# Nanobody changes against a Streptomyces DUF6415 protein

The target was a DUF6415 family natural product biosynthesis protein from an unclassified Streptomyces.

Target sequence: MQGTHRPPSVATVDLLTIRRAARHLVRPDDGPEALPPSAAELDQLMLQIPAHLGVLMSEVQRLAERFGEDSILGYGALVTVDGARKRLDVDPGPELLQRVVHARRLARSLQLLARYYEVLS

Starting nanobody, numbered sequentially along the chain: EVQLQASGGGLVRPGGSLRLSCAASGFTDEDALLMWVRQAPGKGLEWVSAISDFGDTTSYADSVKGRFTISRDNAKNTLYLQMNSLKPEDTAVYYCAKLDIGSGSKANVYWGQGTQVTVSS

Structure prediction before any mutation:
Amino acid sequence: MQGTHRPPSVATVDLLTIRRAARHLVRPDDGPEALPPSAAELDQLMLQIPAHLGVLMSEVQRLAERFGEDSILGYGALVTVDGARKRLDVDPGPELLQRVVHARRLARSLQLLARYYEVLS
Amino acid sequence: EVQLQASGGGLVRPGGSLRLSCAASGFTDEDALLMWVRQAPGKGLEWVSAISDFGDTTSYADSVKGRFTISRDNAKNTLYLQMNSLKPEDTAVYYCAKLDIGSGSKANVYWGQGTQVTVSS
Repeated sequence: MQGTHRPPSVATVDLLTIRRAARHLVRPDDGPEALPPSAAELDQLMLQIPAHLGVLMSEVQRLAERFGEDSILGYGALVTVDGARKRLDVDPGPELLQRVVHARRLARSLQLLARYYEVLS
Repeated sequence: EVQLQASGGGLVRPGGSLRLSCAASGFTDEDALLMWVRQAPGKGLEWVSAISDFGDTTSYADSVKGRFTISRDNAKNTLYLQMNSLKPEDTAVYYCAKLDIGSGSKANVYWGQGTQVTVSS
């Protein structure tokens, strides 16, 4: 009797860890009651976020290229990867608020790429 | 229901300009990618341009870079394509499309009716 279940490909990219990191920056700060992260907390998140983006950008790009040039989903994924790359290249300046805004844009890119990764897989 | 309607097409001489509009109705979307797509006579679909929900990321096909400019007015839920230096090869039906990557690994694509652009001497 053979065992027949393989873990899904989602186990290859740790979406739980990635989403948790992003959530620290884009939690419902939709309300003013949520304080921005401290400079120290931001520094810790920024040790993680760019690497997470790199992983997802690479995987989403790879998956999107398999969809062919006529795929709206594949095209949208590639545009999203390009956007994330451009945001990674931005130097936000030295002020804490500017750095928080920048980090939040990266975190939103991470969340969106995670959704593309799931749809494309 | 989401509805998209492209307008502003017409007959123009080579070197001329047109501005296309796409009115969207039915809901607000923070993560939606908006796109212009065209179909020349007897050809498949060609991606022309895309703009992210907040307008911070734009993409253009190589064939239109420097000549076309995509923009959006989120207050009016309207997408625009400014087309300058038009060439006969730009002759096509132009469509706007919306790609919405929702939670739960779902992608929704919405298409509008197209508008004819004819570039002819």

Structures and outcomes alike were computed rather than measured, with each effect judged by comparing predicted interfaces.

## Asp56→Glu/Ile101→Tyr

The Asp56→Glu/Ile101→Tyr mutant ranked far worse than the starting nanobody, which remained the working design. Asp56 in CDR2 had formed a salt bridge with target Arg87. Ile101 in CDR3 had rested against target Arg115 and Tyr116, its backbone hydrogen-bonded to that arginine. The mutant could not be placed reliably on the target, so no new contacts could explain the drop.

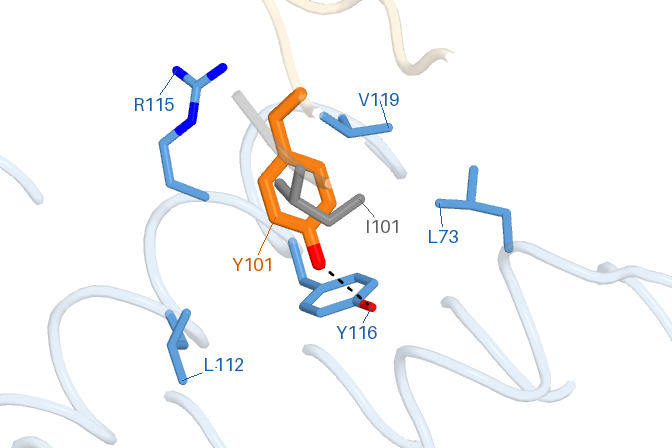
Ile101→Tyr near target Arg115, Tyr116 and Val119, with the old side chain gray, the new one orange and target residues blue. Dashes in these pictures mark polar contacts in a single prediction; a bond that most other predictions lack is treated as absent in the text.

## Leu99→Gly

Leu99→Gly in CDR3 was predicted to destabilize the complex. Leucine had covered target Leu73 and Tyr116, whereas glycine made no lasting contact. Elsewhere, binder Asp53 gained a salt bridge and binder Asp31 lost one. Removing the side chain probably left a hydrophobic patch uncovered.

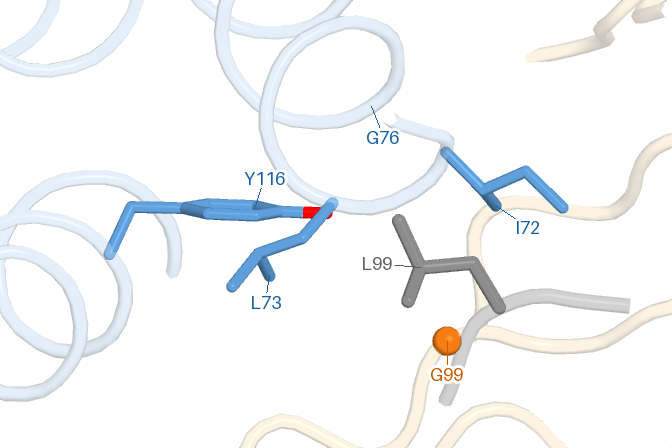
Leu99→Gly with target Ile72, Leu73 and Tyr116.

## Ala50→Met/Asp56→Tyr

Ala50→Met/Asp56→Tyr, both in CDR2, ranked worse. Met50 kept alanine's contacts with target Tyr75 and Val79 and added Gly76, while Tyr56 lay against target Arg87 in place of the salt bridge. Binder Met35 and Trp47 lost some packing. Either the missing charge or crowding by methionine could have been responsible.

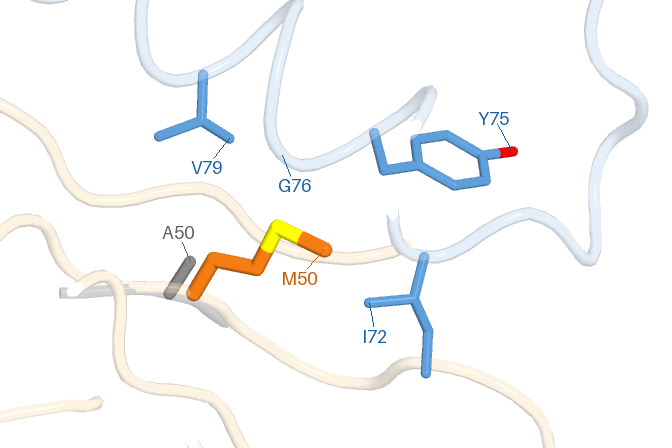
Ala50→Met beside target Tyr75, Gly76 and Val79.

## Ser52→Val/Gly102→Thr

Ser52→Val/Gly102→Thr left the ranking essentially unchanged and was not kept. In CDR2, position 52 traded a glancing contact with target Arg87 for equally faint ones with target Val79, Thr80 and Leu112. In CDR3, position 102 still only grazed target Arg115. A new salt bridge from binder Asp53 to target Arg87 may have offset the loss of binder Ile101's backbone hydrogen bond.

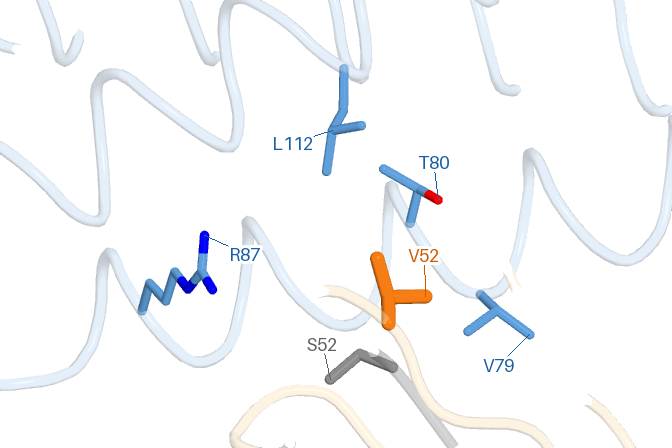
Ser52→Val among target Val79, Thr80, Arg87 and Leu112.

## Leu99→Phe

With Leu99→Phe, the nanobody ranked worse. The ring retained target Leu73 and Tyr116 and also reached Ile72, so lost contacts did not explain the result. Since glycine had also fared worse, this site may suit leucine's intermediate size and branched shape.

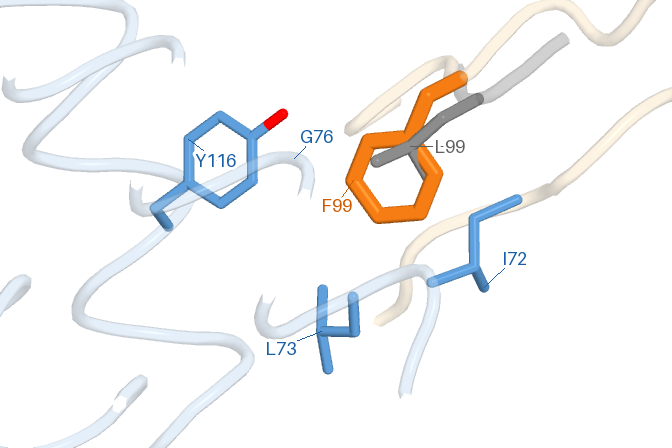
Leu99→Phe with target Ile72, Leu73 and Tyr116.

## Gly102→Gln

Gly102→Gln was predicted to stabilize the complex and entered the working design. Glutamine, like glycine, only brushed target Arg115, although binder Phe54 gained packing against target Arg87. The local contacts offered no clear reason. Replacing glycine might have restrained CDR3, but threonine here had brought no gain when paired with Ser52→Val.

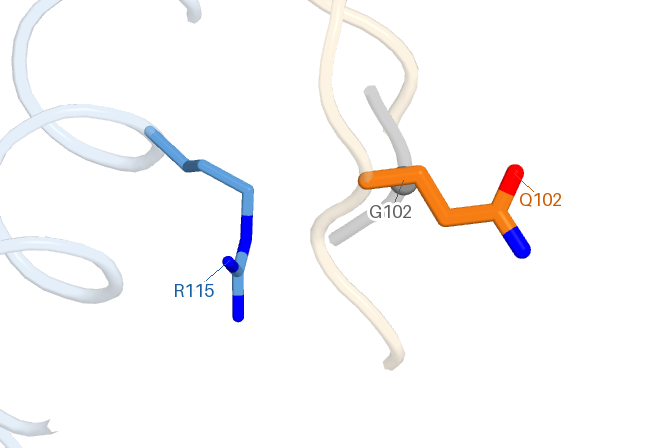
Gly102→Gln near target Arg115.

## Ile101→Val

Ile101→Val ranked about level with the new working design, so isoleucine stayed. Valine preserved the backbone hydrogen bond to target Arg115 and the packing against target Arg115 and Tyr116, adding Val119. A slightly smaller branched hydrophobe apparently did the same job.

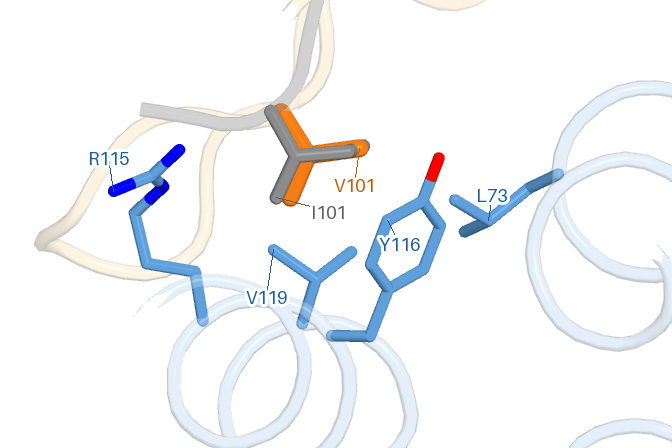
Ile101→Val beside target Arg115, Tyr116 and Val119.

## Leu33→Met/Met35→Tyr

A large destabilization was predicted for Leu33→Met/Met35→Tyr in CDR1. Position 33 shifted from target Gly76 and Val79 to Val79 and Thr80, and position 35 from target Ile72 and Tyr75 to Tyr75 and Gly76. Binder Trp47 lost packing against target Asp70 and Ser71, and binder Ile101 lost its backbone hydrogen bond. Longer or bulkier side chains may have disturbed the close fit against this helix, though their separate effects were unknown.

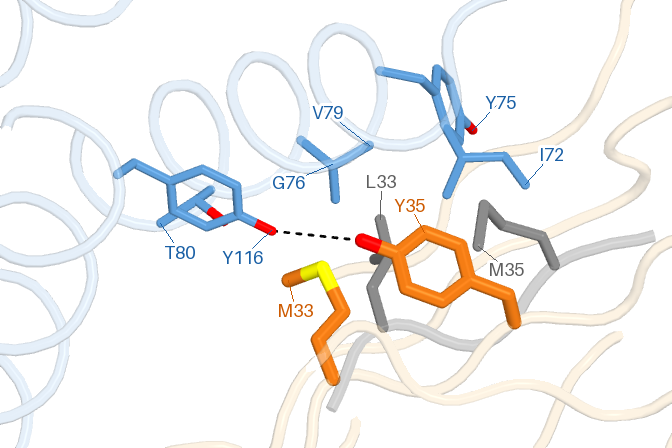
Leu33→Met/Met35→Tyr with target Ile72, Tyr75, Gly76, Val79 and Thr80.

## Ser59→Glu/Ile101→Leu

Ser59→Glu/Ile101→Leu ranked far worse. Ser59 in CDR2 had hydrogen-bonded to target Tyr75. Glutamate instead lay against target Tyr75 and Val79, bringing its negative charge close to target Asp82. Leu101 still touched target Arg115 and Tyr116 but lacked the backbone hydrogen bond. Charge repulsion was a plausible cause, although neither change was tested alone.

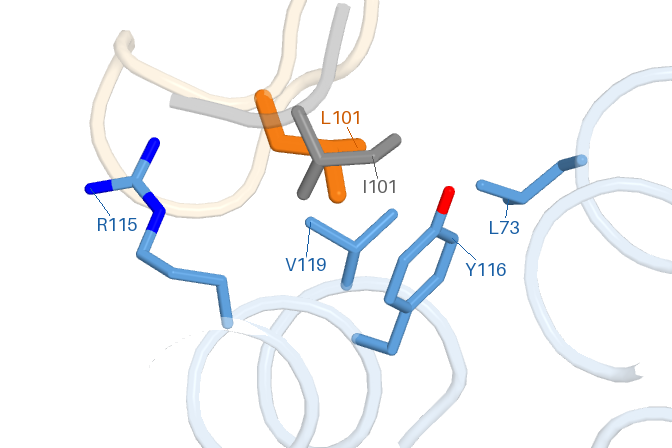
Ile101→Leu near target Arg115, Tyr116 and Val119.

## Gly55→Asp/Ile101→Phe

The Gly55→Asp/Ile101→Phe mutant ranked better, and both changes joined Gln102 in the working design. Where Gly55 in CDR2 had made no consistent contact, aspartate formed salt bridges with target Arg87 and Arg105. Phe101 gave up the backbone hydrogen bond but reached target Val119 as well as Arg115 and Tyr116.

The framework also settled differently: the backbone of binder Leu45 hydrogen-bonded to target Tyr75, and binder Trp47 exchanged target Glu69 and Asp70 for Val79. Charge pairing and broader hydrophobic coverage could both have contributed.

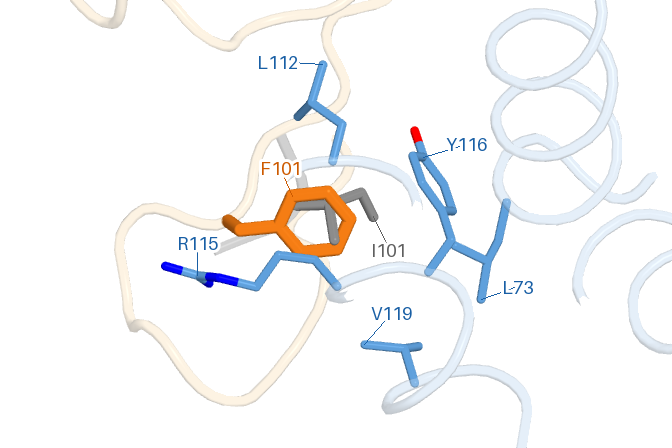
Ile101→Phe with target Leu112, Arg115, Tyr116 and Val119.

## Thr57→Ser/Thr58→Asp

Thr57→Ser/Thr58→Asp in CDR2 was predicted to destabilize the updated complex. Thr57 had hydrogen-bonded to target Arg87 and Arg105, but serine held only the former. Asp58 lost the backbone hydrogen bond to target Lys86, and binder Ser52 lost its bond to target Arg87. The added negative charge apparently could not compensate for a thinner polar network.

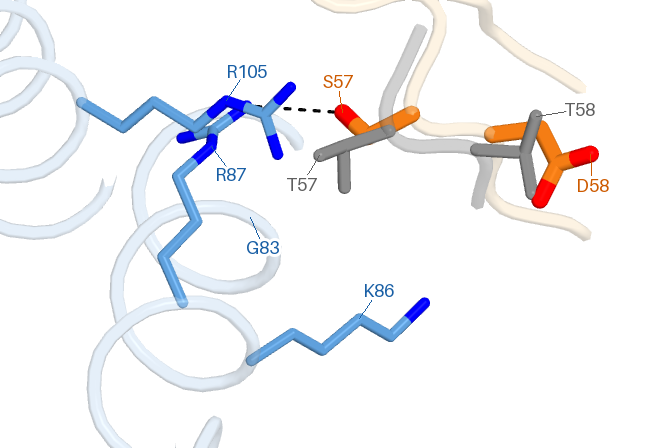
Thr57→Ser/Thr58→Asp beside target Lys86, Arg87 and Arg105.

## Thr58→Phe

Thr58→Phe ranked worse. The backbone hydrogen bond to target Lys86 disappeared, and the ring found no stable partner. Binder Leu45 and Ser52 also lost hydrogen bonds, while some of the starting design's contacts returned. Both replacements at position 58 lost the lysine bond, suggesting that threonine helped position the backbone.

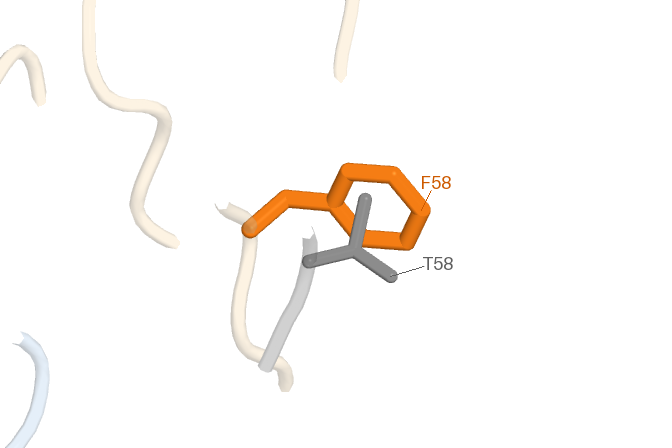
Thr58→Phe, with no target residue near enough to be drawn.

## Ser52→Ile

The prediction for Ser52→Ile was a less stable complex. Isoleucine packed against target Val79, Thr80 and Leu112 but could not supply serine's hydrogen bond to target Arg87, and binder Phe54 also lost contact with that arginine. Valine had been tolerated in an earlier pair of changes, perhaps because Ser52 had not yet formed this bond.

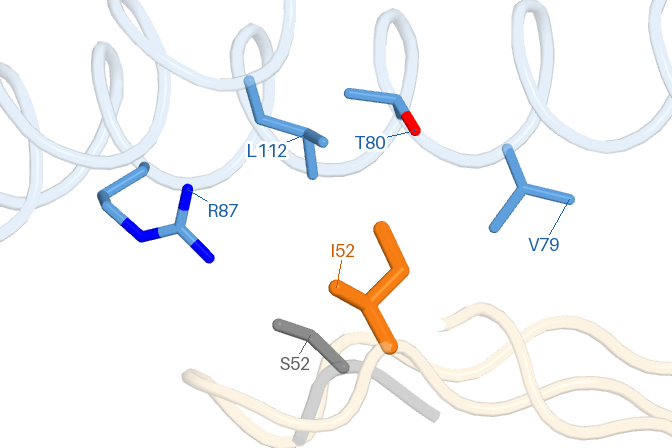
Ser52→Ile among target Val79, Thr80, Arg87 and Leu112.

## Gln102→Thr/Ser103→Pro

Gln102→Thr/Ser103→Pro made little difference to the ranking and was not carried forward. Neither CDR3 residue had engaged the target consistently in the working design, and their replacements merely skimmed target Arg115. Their place at the edge of the interface probably explained the tolerance.

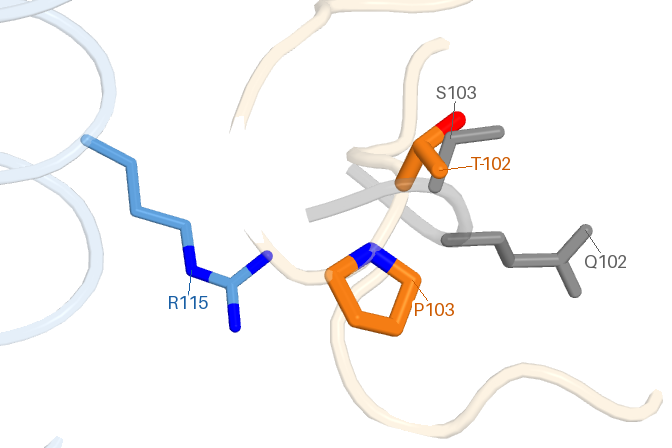
Gln102→Thr/Ser103→Pro near target Arg115.

## Phe101→Asp

Phe101→Asp ranked worse. Aspartate formed a salt bridge with target Arg115 and touched target Leu112, but the ring's packing against target Arg115, Tyr116 and Val119 was gone. Covering this largely nonpolar patch seemed to matter more than pairing with the arginine's charge.

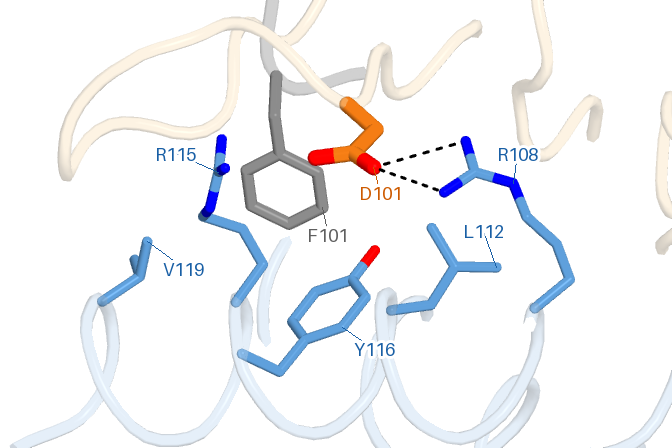
Phe101→Asp with target Leu112, Arg115, Tyr116 and Val119.

## Met35→Phe/Phe54→Leu

Together, Met35→Phe/Phe54→Leu were predicted to destabilize the complex. Phe35 kept target Ile72 and added Tyr75. In CDR2, Phe54 had spanned target Arg87, Arg108 and Leu112, of which leucine retained only the last. Binder Leu45 and Ser52 lost their hydrogen bonds too. Flat rings pack well against arginine, so losing one may have mattered, as may the extra bulk at position 35.

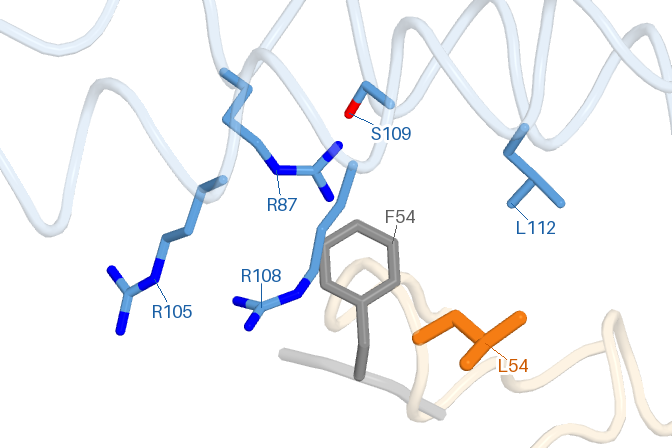
Phe54→Leu beside target Arg87, Arg108 and Leu112.

## Phe54→Leu/Ser105→Gly

The mutant carrying Phe54→Leu/Ser105→Gly ranked worse. Leu54 kept only target Arg108, while binder position 105 in CDR3 stayed in marginal contact with target Val119. Binder Ser52 lost its hydrogen bond to target Arg87, and binder Asp55 its salt bridge to target Arg105. This again suggested a supporting role for the Phe54 ring, although its replacement was never tested alone.

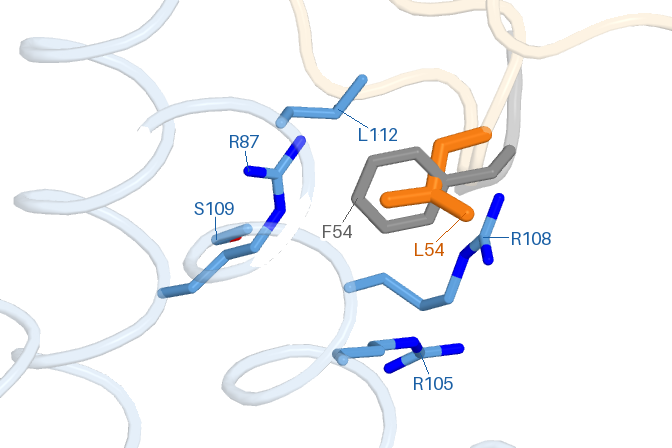
Phe54→Leu with target Arg87, Arg105, Arg108 and Leu112.

## Ser103→Pro

On its own, Ser103→Pro ranked about the same, and the working design was retained. Neither serine nor proline made a persistent contact with the target, and the loop appeared to accommodate proline's more rigid backbone.

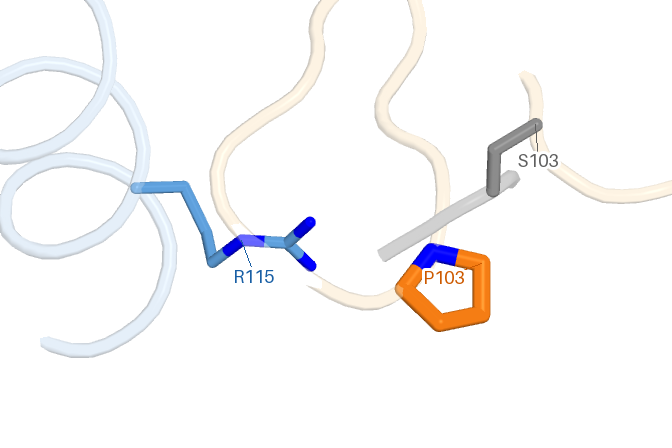
Ser103→Pro and target Arg115.

## Final design: Gly55→Asp/Ile101→Phe/Gly102→Gln

The best design overall carried Gly55→Asp/Ile101→Phe/Gly102→Gln. It ranked far better than the starting nanobody, and its interface was predicted with moderate confidence.

Final sequence: EVQLQASGGGLVRPGGSLRLSCAASGFTDEDALLMWVRQAPGKGLEWVSAISDFDDTTSYADSVKGRFTISRDNAKNTLYLQMNSLKPEDTAVYYCAKLDFQSGSKANVYWGQGTQVTVSS

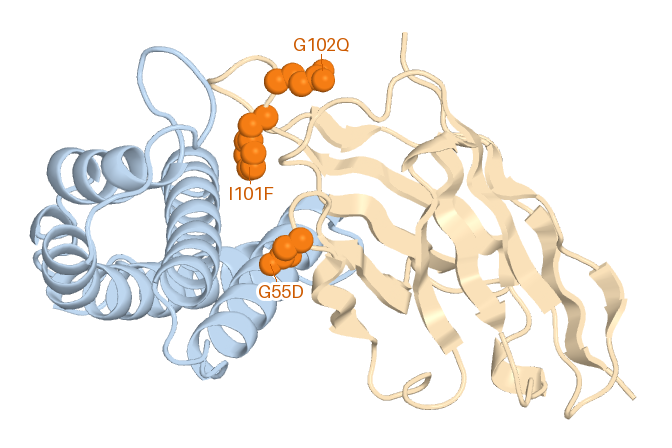
The whole final complex, with the target pale blue, the binder pale orange and side chains that differ from the start as orange spheres.

## What the predictions favored

The predictions favored closely fitted hydrophobic side chains over the target helix bearing Ile72, Leu73, Tyr75, Gly76 and Val79. Binder Leu33, Met35, Ala50, Leu99 and Val109 covered it, together with framework Leu45, Trp47 and Trp111. Leucine at binder position 99 outranked both glycine and phenylalanine. The patch formed by target Arg115, Tyr116 and Val119 suited a hydrophobe at binder position 101, where valine matched isoleucine and phenylalanine ranked better in combination with Asp55.

Around target Arg87, Arg105 and Arg108, the favored CDR2 combined an acid at position 55, hydroxyl groups at 52 and 57, and an aromatic ring at 54. Binder Thr58 and Ser59 extended this network to target Lys86 and Asp82, respectively. Binder positions 102 and 103 were more permissive, although glutamine outranked glycine at 102.

The predictions argued against trading Ser52's hydrogen bond for packing, trading Phe101's packing for a salt bridge, or replacing binder Thr58. With less certainty, because the changes came in pairs, they also disfavored larger side chains at binder positions 33, 35 and 50, replacing binder Phe54 or Asp56, tyrosine or leucine at binder position 101, and an acid at binder position 59 beside target Asp82.